The target was Mini-ribonuclease 3 from Cyanobacteriota, and the starting design was a helical minibinder of 91 residues.

Target sequence: MENCPSGMGVRLPAPSQLPEVVSPDQLQPQQVQSISPVALAYIGDAVFELYVRMQFLWPPQRIQVFHQQVVSQVKAEQQADYLKELLPHLNDAEADVVRRGRNATSKSPRRLSAKIYRQATAFETLVGYLYITDQARLHELLTMISFPAEG

Starting design: MTEEEIQELLFDYALRKAFRAVELAYDMGVISKEEYDEMIRLLNKITEEEEPEEFFKIFAELGEKFGKYFGYSEADVFIPLRLLVREVAKQ

Co-folded model of the target and the binder:
Amino acid sequence: MENCPSGMGVRLPAPSQLPEVVSPDQLQPQQVQSISPVALAYIGDAVFELYVRMQFLWPPQRIQVFHQQVVSQVKAEQQADYLKELLPHLNDAEADVVRRGRNATSKSPRRLSAKIYRQATAFETLVGYLYITDQARLHELLTMISFPAEG
Amino acid sequence: MTEEEIQELLFDYALRKAFRAVELAYDMGVISKEEYDEMIRLLNKITEEEEPEEFFKIFAELGEKFGKYFGYSEADVFIPLRLLVREVAKQ
């Protein structure tokens, strides 16, 4: 501090503050409706992966096996299949969220069907939406999904 | 699962994270439409590149362009470790 000359060898200051974190409980209904489908899918990706990780956490596995099990369930093809299973159970608001999520992006990975990518994005948009608005309903829908007990 | 299938699975997982990051940056106005189009192009190109030297060039370009917007750890998401492993495995 005391011996660092201001005009020579100046280090750039490190960030001194972390960004404020917005809690879902602090969002007003109008703010939730203005959250884009891409942002909802971004949230839904994290939420669904956490849910899947909890499903495979027990019994303990080697970390590589655990990770492979999780990734197998969160991949786009699998999410598209899960959305198909959930569609008959969705109310009108949830179906509208799915439609908005499906139309959220115009470009997709070439390795992946554009239809599958859009359906996977729509699934994540729905998960993110319900995580913010109705976690009991999210849990109800997610429990309809059957994960393999072995391998 | 064969080792190749596992590598494909993990590559696709990383690729989707990269696509989501670019989509979000564009949605938030952090990058322009021109930057968005270019980054999507590079992400698609690296998945189809068969020459190891060209893979590395595209990889470096993605890190340079993404790194300034997403930090070092986000650039690692755009570096499909699987593509590098695939190229080494082909030798």

All structures and effects on binding described here were computational predictions, and none was measured.

The binder met the target mainly through its first two helices. On helix 1, Tyr13 lay against target His67, Val71 and Val74 and hydrogen-bonded to Glu49. Binder Arg16, Lys17 and Arg20 faced the target's acidic Asp45, Glu49 and Glu124, while binder Leu24 rested on target Val38, Ala39 and Tyr42. Helix 2 ran beside a basic target loop, where binder Asp37 and Glu48 paired with Lys107 and Arg110. The same loop's Arg111 formed salt bridges back to binder Glu8 and Asp12 on helix 1.

## Round 1: position 6

With binder Ile6 swapped to Lys, predicted affinity held. Both side chains, near the start of helix 1, leaned on target Gln68. Lysine's long carbon stem could probably stand in for isoleucine against this polar neighbor. The starting design remained the best design so far.

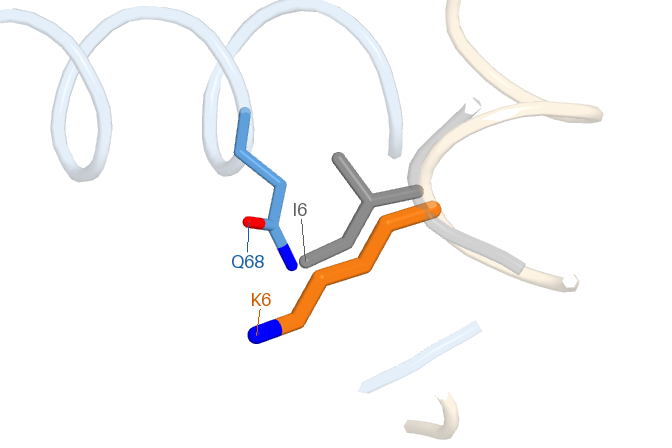
Ile6 to Lys beside target Gln68, with the old side chain in gray, the new one in orange and target residues in blue. Dashes in these pictures mark polar contacts in a single prediction; the text counts only contacts that most of the models share.

## Round 2: position 10

In terms of predicted binding, swapping binder Leu10 to Phe was neither a gain nor a loss. The leucine on helix 1 had only grazed target His67 and Val71, whereas the larger ring settled against both and reached Gln68. There was evidently room for it, but the added contact brought no clear benefit, and Leu10 stayed.

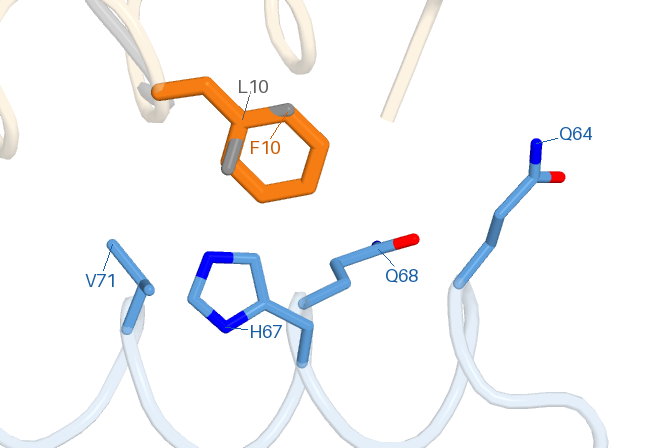
Leu10 to Phe with target Gln64, His67, Gln68 and Val71.

## Round 3: positions 19, 44, 60 and 76

Binder Phe19 to Glu, Asn44 to Gln, Ala60 to Glu and Asp76 to Phe, checked together in silico, looked like a major downgrade. The variant could not be placed reliably on the target, so its contacts were unknown.

Phe19 had covered target Ser108 and Pro109, and Asn44 had hydrogen-bonded to the backbone of Arg110. Positions 60 and 76, on helices 3 and 4, had made no lasting contact. Replacing a ring on proline with a charged group was a plausible cost, but no single swap could be blamed. All were dropped.

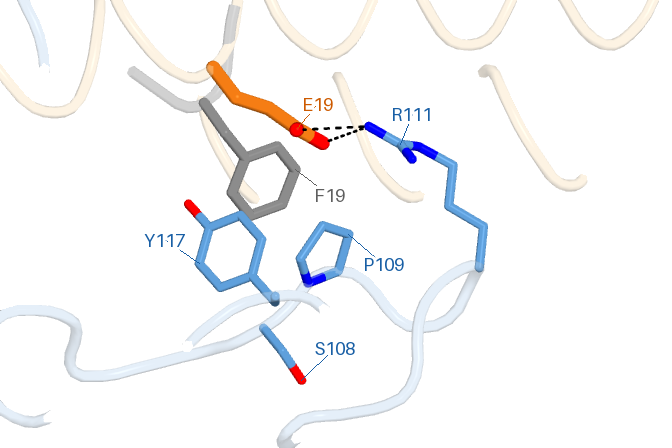
Phe19 to Glu with target Ser108, Pro109, Arg111 and Tyr117.

## Round 4: position 10

The variant with binder Leu10 to Met showed no real change in computed affinity. Like phenylalanine, the flexible methionine reached target His67, Gln68 and Val71 more fully than leucine had. This spot seemed to accept different hydrophobic shapes without rewarding closer contact, and Leu10 was again retained.

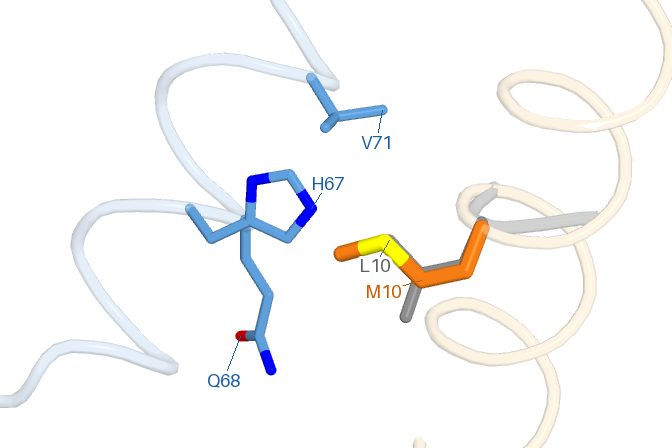
Leu10 to Met with target His67, Gln68 and Val71.

## Round 5: position 16

As a result of swapping binder Arg16 to Phe, predicted affinity fell sharply. From the middle of helix 1, the arginine had formed a salt bridge with target Glu124 and hydrogen bonds to Gln79 and the backbone of Val74.

The ring lay against target Ala76, Tyr117, Ala120 and Glu124 but could make none of those bonds. The likely cost was leaving an acid and other polar groups covered without their partner. New contacts from binder Lys17 to target Asp45 and binder Arg20 to target Ala41 did not compensate, and Arg16 stayed.

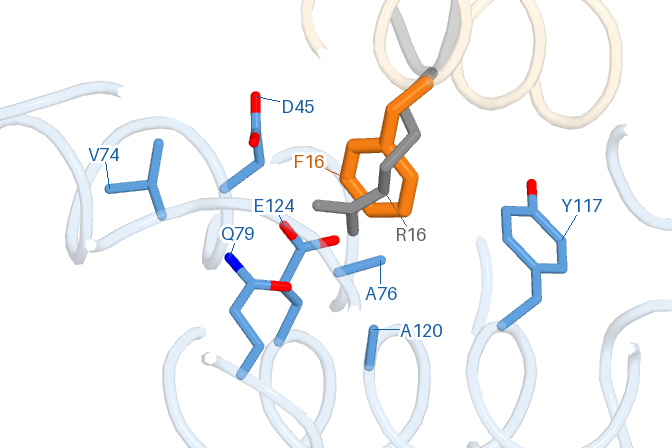
Arg16 to Phe with target Asp45, Val74, Ala76, Gln79, Tyr117, Ala120 and Glu124.

## Round 6: position 36

For modelled binding, binder Tyr36 to Asp came out level with the best design so far. On helix 2, the tyrosine's contact with target Lys107 gave way to a salt bridge with the same residue. Water competes for exposed charges, which may have made this an even trade. The swap was not kept.

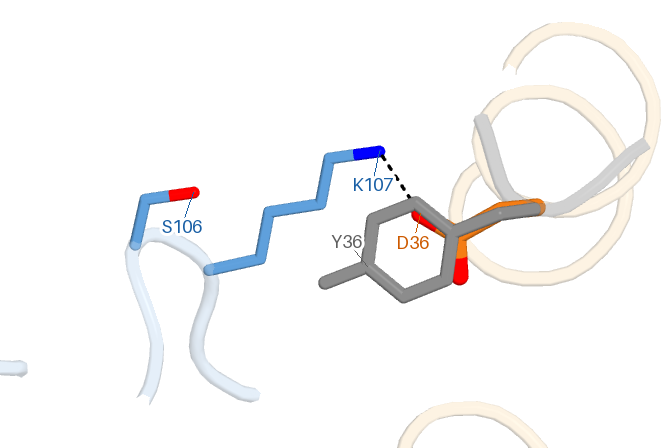
Tyr36 to Asp with target Ser106 and Lys107.

## Round 7: position 56

Binder Phe56 to Glu, checked in silico, looked like an upgrade. Neither residue at this helix 3 position made sustained contact with the target. Elsewhere, binder Asn44 gained a hydrogen bond to the backbone of target Ser108, while binder Glu8 lost its salt bridge to Arg111.

These contacts did not clearly explain the gain. A small shift in the helices, or more negative charge to complement the basic loop, might have contributed. The Glu56 variant became the best design so far.

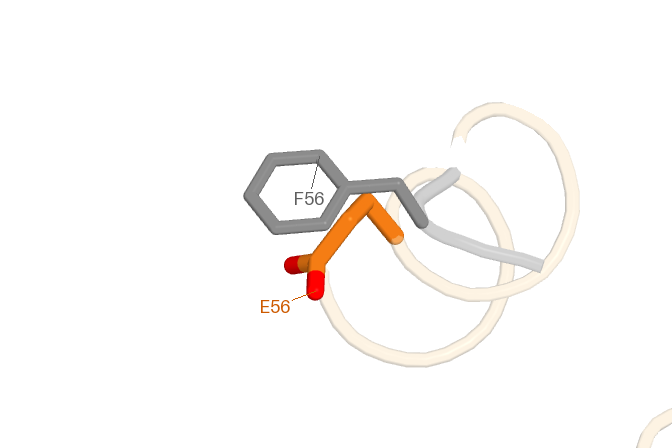
Phe56 to Glu, with no target residue near enough to be drawn.

## Round 8: position 46

The variant with binder Ile46 to Leu had essentially unchanged predicted affinity. This helix 2 position did not engage the target with either side chain, and the two are alike in size and hydrophobicity. The design carrying only Glu56 went forward.

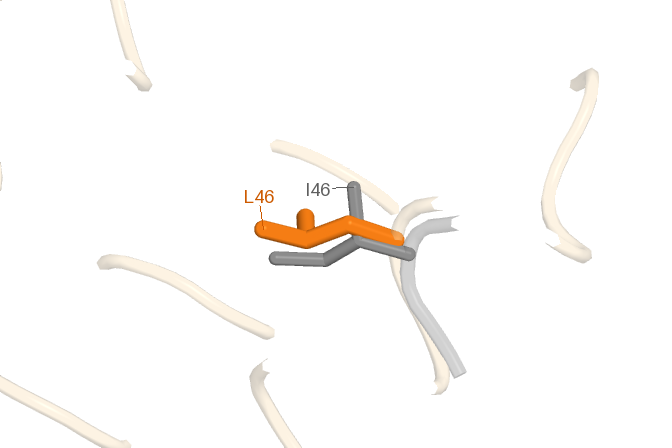
Ile46 to Leu, with no target residue within drawing range.

## Round 9: positions 13, 20, 27 and 44

After binder Tyr13 to His, Arg20 to Met, Asp27 to Glu and Asn44 to His, predicted affinity dropped steeply. The shorter His13 kept contact only with target Val71, losing the hydrogen bond to Glu49. Met20 touched target Asp45 but gave up arginine's salt bridge to Glu124 and hydrogen bond to Thr121.

Glu27 still bonded to target Ser36, and His44 held the backbone of Ser108 but not that of Arg110. Binder Glu23 and Asp37 also lost their links to target Tyr117 and Lys107, although binder Glu8 regained Arg111. Weakened polar anchoring at positions 13 and 20 was a likely cause, though neither was tested alone. The set was discarded.

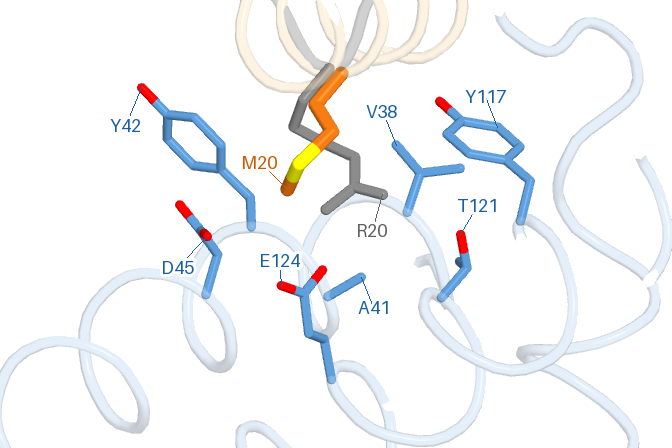
Arg20 to Met with target Val38, Ala41, Tyr42, Asp45, Tyr117, Thr121 and Glu124.

## Round 10: positions 41, 44, 46 and 47

In terms of predicted binding, binder Arg41 to Glu, Asn44 to Gln, Ile46 to Leu and Thr47 to Ser together improved on the best design so far. All lay on helix 2. Arg41 had found no regular partner, whereas Glu41 formed a salt bridge with target Arg110.

The longer Gln44 preserved the hydrogen bonds to the backbone of target Ser108 and Arg110 and added contact with Pro109. Ser47 stayed against target Arg111 and gained a backbone hydrogen bond with it, while Leu46 remained out of contact. On helix 1, Arg20 picked up a bond to the backbone of target Ala41.

Better charge matching and a closer fit to the loop probably helped, but the credit belonged to the group. Leu46 alone had made no difference in round 8. All four swaps were carried forward with Glu56.

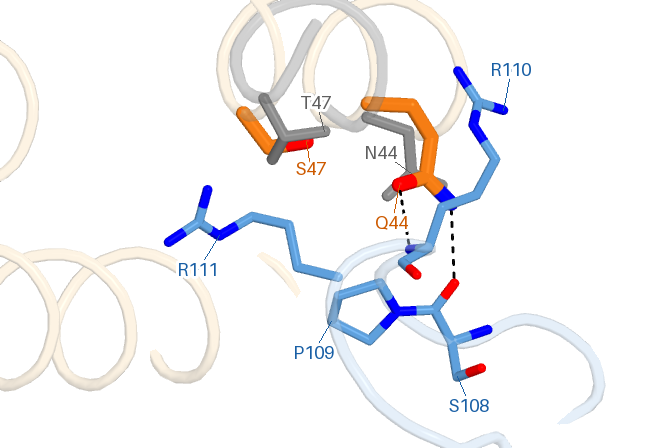
Asn44 to Gln and Thr47 to Ser with target Ser108, Pro109, Arg110 and Arg111.

## Round 11: positions 24, 37, 40 and 44

Checked in silico, binder Leu24 to Tyr, Asp37 to Gly, Ile40 to Leu and Gln44 to Leu looked like a severe downgrade. No dependable binding arrangement emerged, so only the old contacts offered clues.

Leu24 had fitted against target Val38, Ala39 and Tyr42, where tyrosine might have been too bulky. Asp37 and Ile40 had both engaged target Lys107, and glycine could not supply the salt bridge. Leucine at 44 likewise lacked the amide suited to bonding with the loop backbone. The causes could not be separated, and none of the swaps was kept.

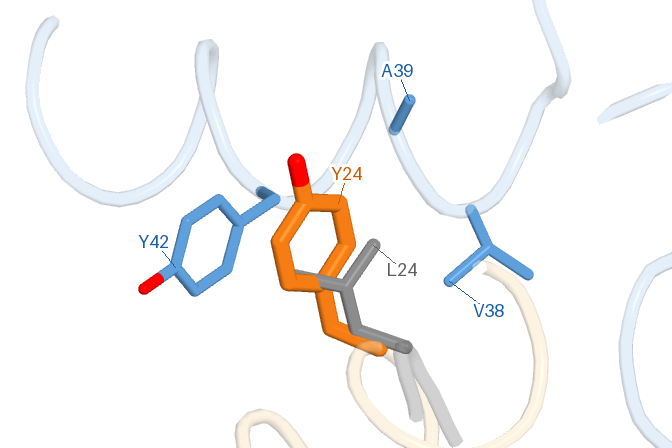
Leu24 to Tyr with target Val38, Ala39 and Tyr42.

## Round 12: positions 8, 19, 23 and 41

The variant with binder Glu8 to His, Phe19 to Trp, Glu23 to Lys and Glu41 to Ala showed a large loss in computed affinity. His8 only brushed target Arg111, as Glu8 had. Trp19 kept target Ser108 and Pro109, reached Tyr117 and hydrogen-bonded to the backbone of Lys107.

However, Lys23 lay against target Val38, giving up glutamate's contact with Thr105 and hydrogen bond to Tyr117. Ala41 lost the salt bridge to target Arg110, and binder Ser47 lost its bond to Arg111. Removing acids and adding a lysine near a basic loop plausibly outweighed anything the larger ring offered. The set was dropped.

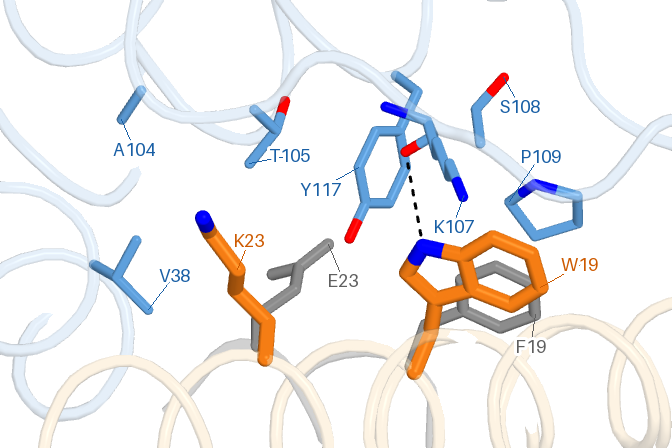
Phe19 to Trp and Glu23 to Lys with target Val38, Ala104, Thr105, Lys107, Ser108, Pro109 and Tyr117.

## Round 13: positions 13, 16, 47 and 48

As a result of binder Tyr13 to Ile, Arg16 to Val, Ser47 to Asp and Glu48 to Gln, predicted affinity decreased greatly. The variant's position on the target was too uncertain to interpret.

Isoleucine and valine could not reproduce the polar bonds from Tyr13 to target Glu49 or from Arg16 to target Gln79 and Glu124. Gln48 lacked the charge that had paired with target Arg110, and the effect of Asp47 beside Arg111 was unknown. The result agreed with rounds 5 and 9 without isolating a cause, and the swaps were discarded.

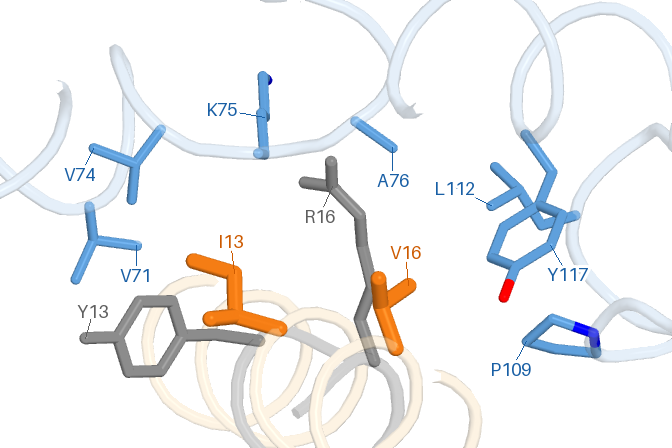
Arg16 to Val and Tyr13 to Ile with target Val71, Val74, Lys75, Ala76, Pro109, Leu112 and Tyr117.

## Round 14: position 83

For predicted binding, binder Leu83 to Tyr was neither a step forward nor a step back. Both side chains on helix 4 stayed clear of the target. Binder Leu15 gained contact with target Arg111 to no evident effect, and Leu83 was retained.

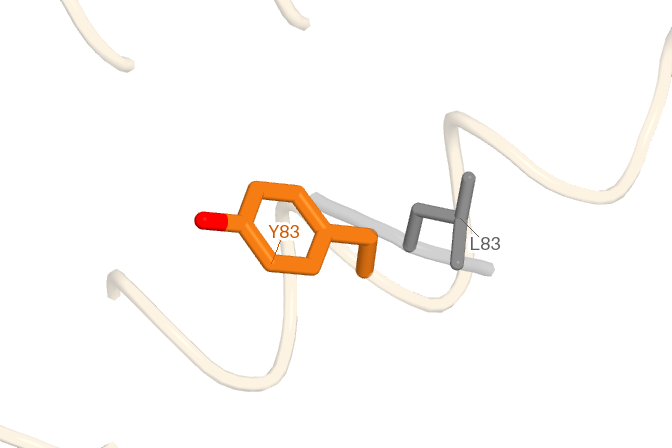
Leu83 to Tyr, with no target residue close enough to appear.

## Round 15: position 48

Binder Glu48 to Asp, checked in silico, looked like a wash. The shorter acid at the end of helix 2 still paired with target Arg110, although binder Ser47 lost its backbone bond to Arg111. Charge seemed to matter more here than reach, and Glu48 stayed.

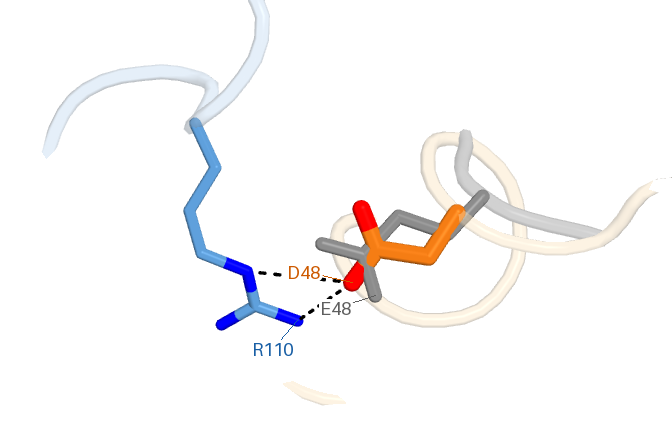
Glu48 to Asp beside target Arg110.

## The final design and what the predictions favored

The best design overall came from round 10 and carried Arg41 to Glu, Asn44 to Gln, Ile46 to Leu, Thr47 to Ser and Phe56 to Glu. It was predicted to bind better than the start, with a confidently modelled interface.

Final design: MTEEEIQELLFDYALRKAFRAVELAYDMGVISKEEYDEMIELLQKLSEEEEPEEFEKIFAELGEKFGKYFGYSEADVFIPLRLLVREVAKQ

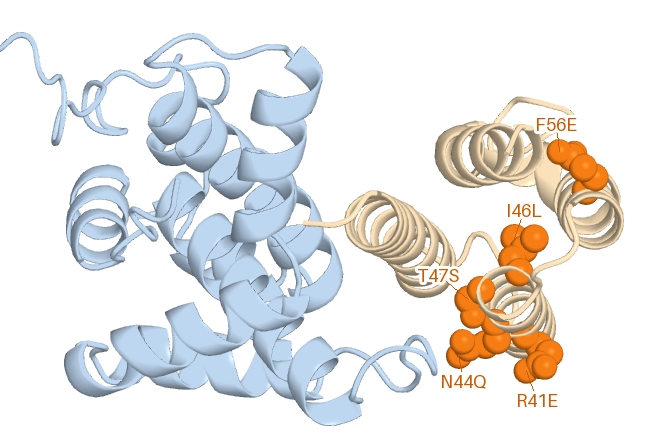
The final complex, with the target in pale blue, the binder in pale orange and side chains that differ from the start as orange spheres.

On binder helix 1, the predictions favored long, basic side chains facing the target's acids: Arg16 and Arg20 at Glu124, and Lys17 at Asp45 and Glu49. Only Arg16 was tested alone. Binder Tyr13 supplied both a ring and a hydroxyl, Glu23 bonded to target Tyr117, and Phe19 and Leu24 covered hydrophobic spots at target Pro109 and Val38.

Along the target's basic loop, they favored acids at binder positions 12, 37, 41 and 48, an amide at 44 to bond with the backbone, and a small serine at 47. Much of this rested on contacts and grouped swaps. Glu56 helped for unclear reasons, while positions 6, 10, 36, 46 and 83 tolerated the alternatives tried.

The predictions argued against trading polar anchors for hydrophobic side chains, most clearly at position 16, and more tentatively against stripping acids from the surface facing the loop.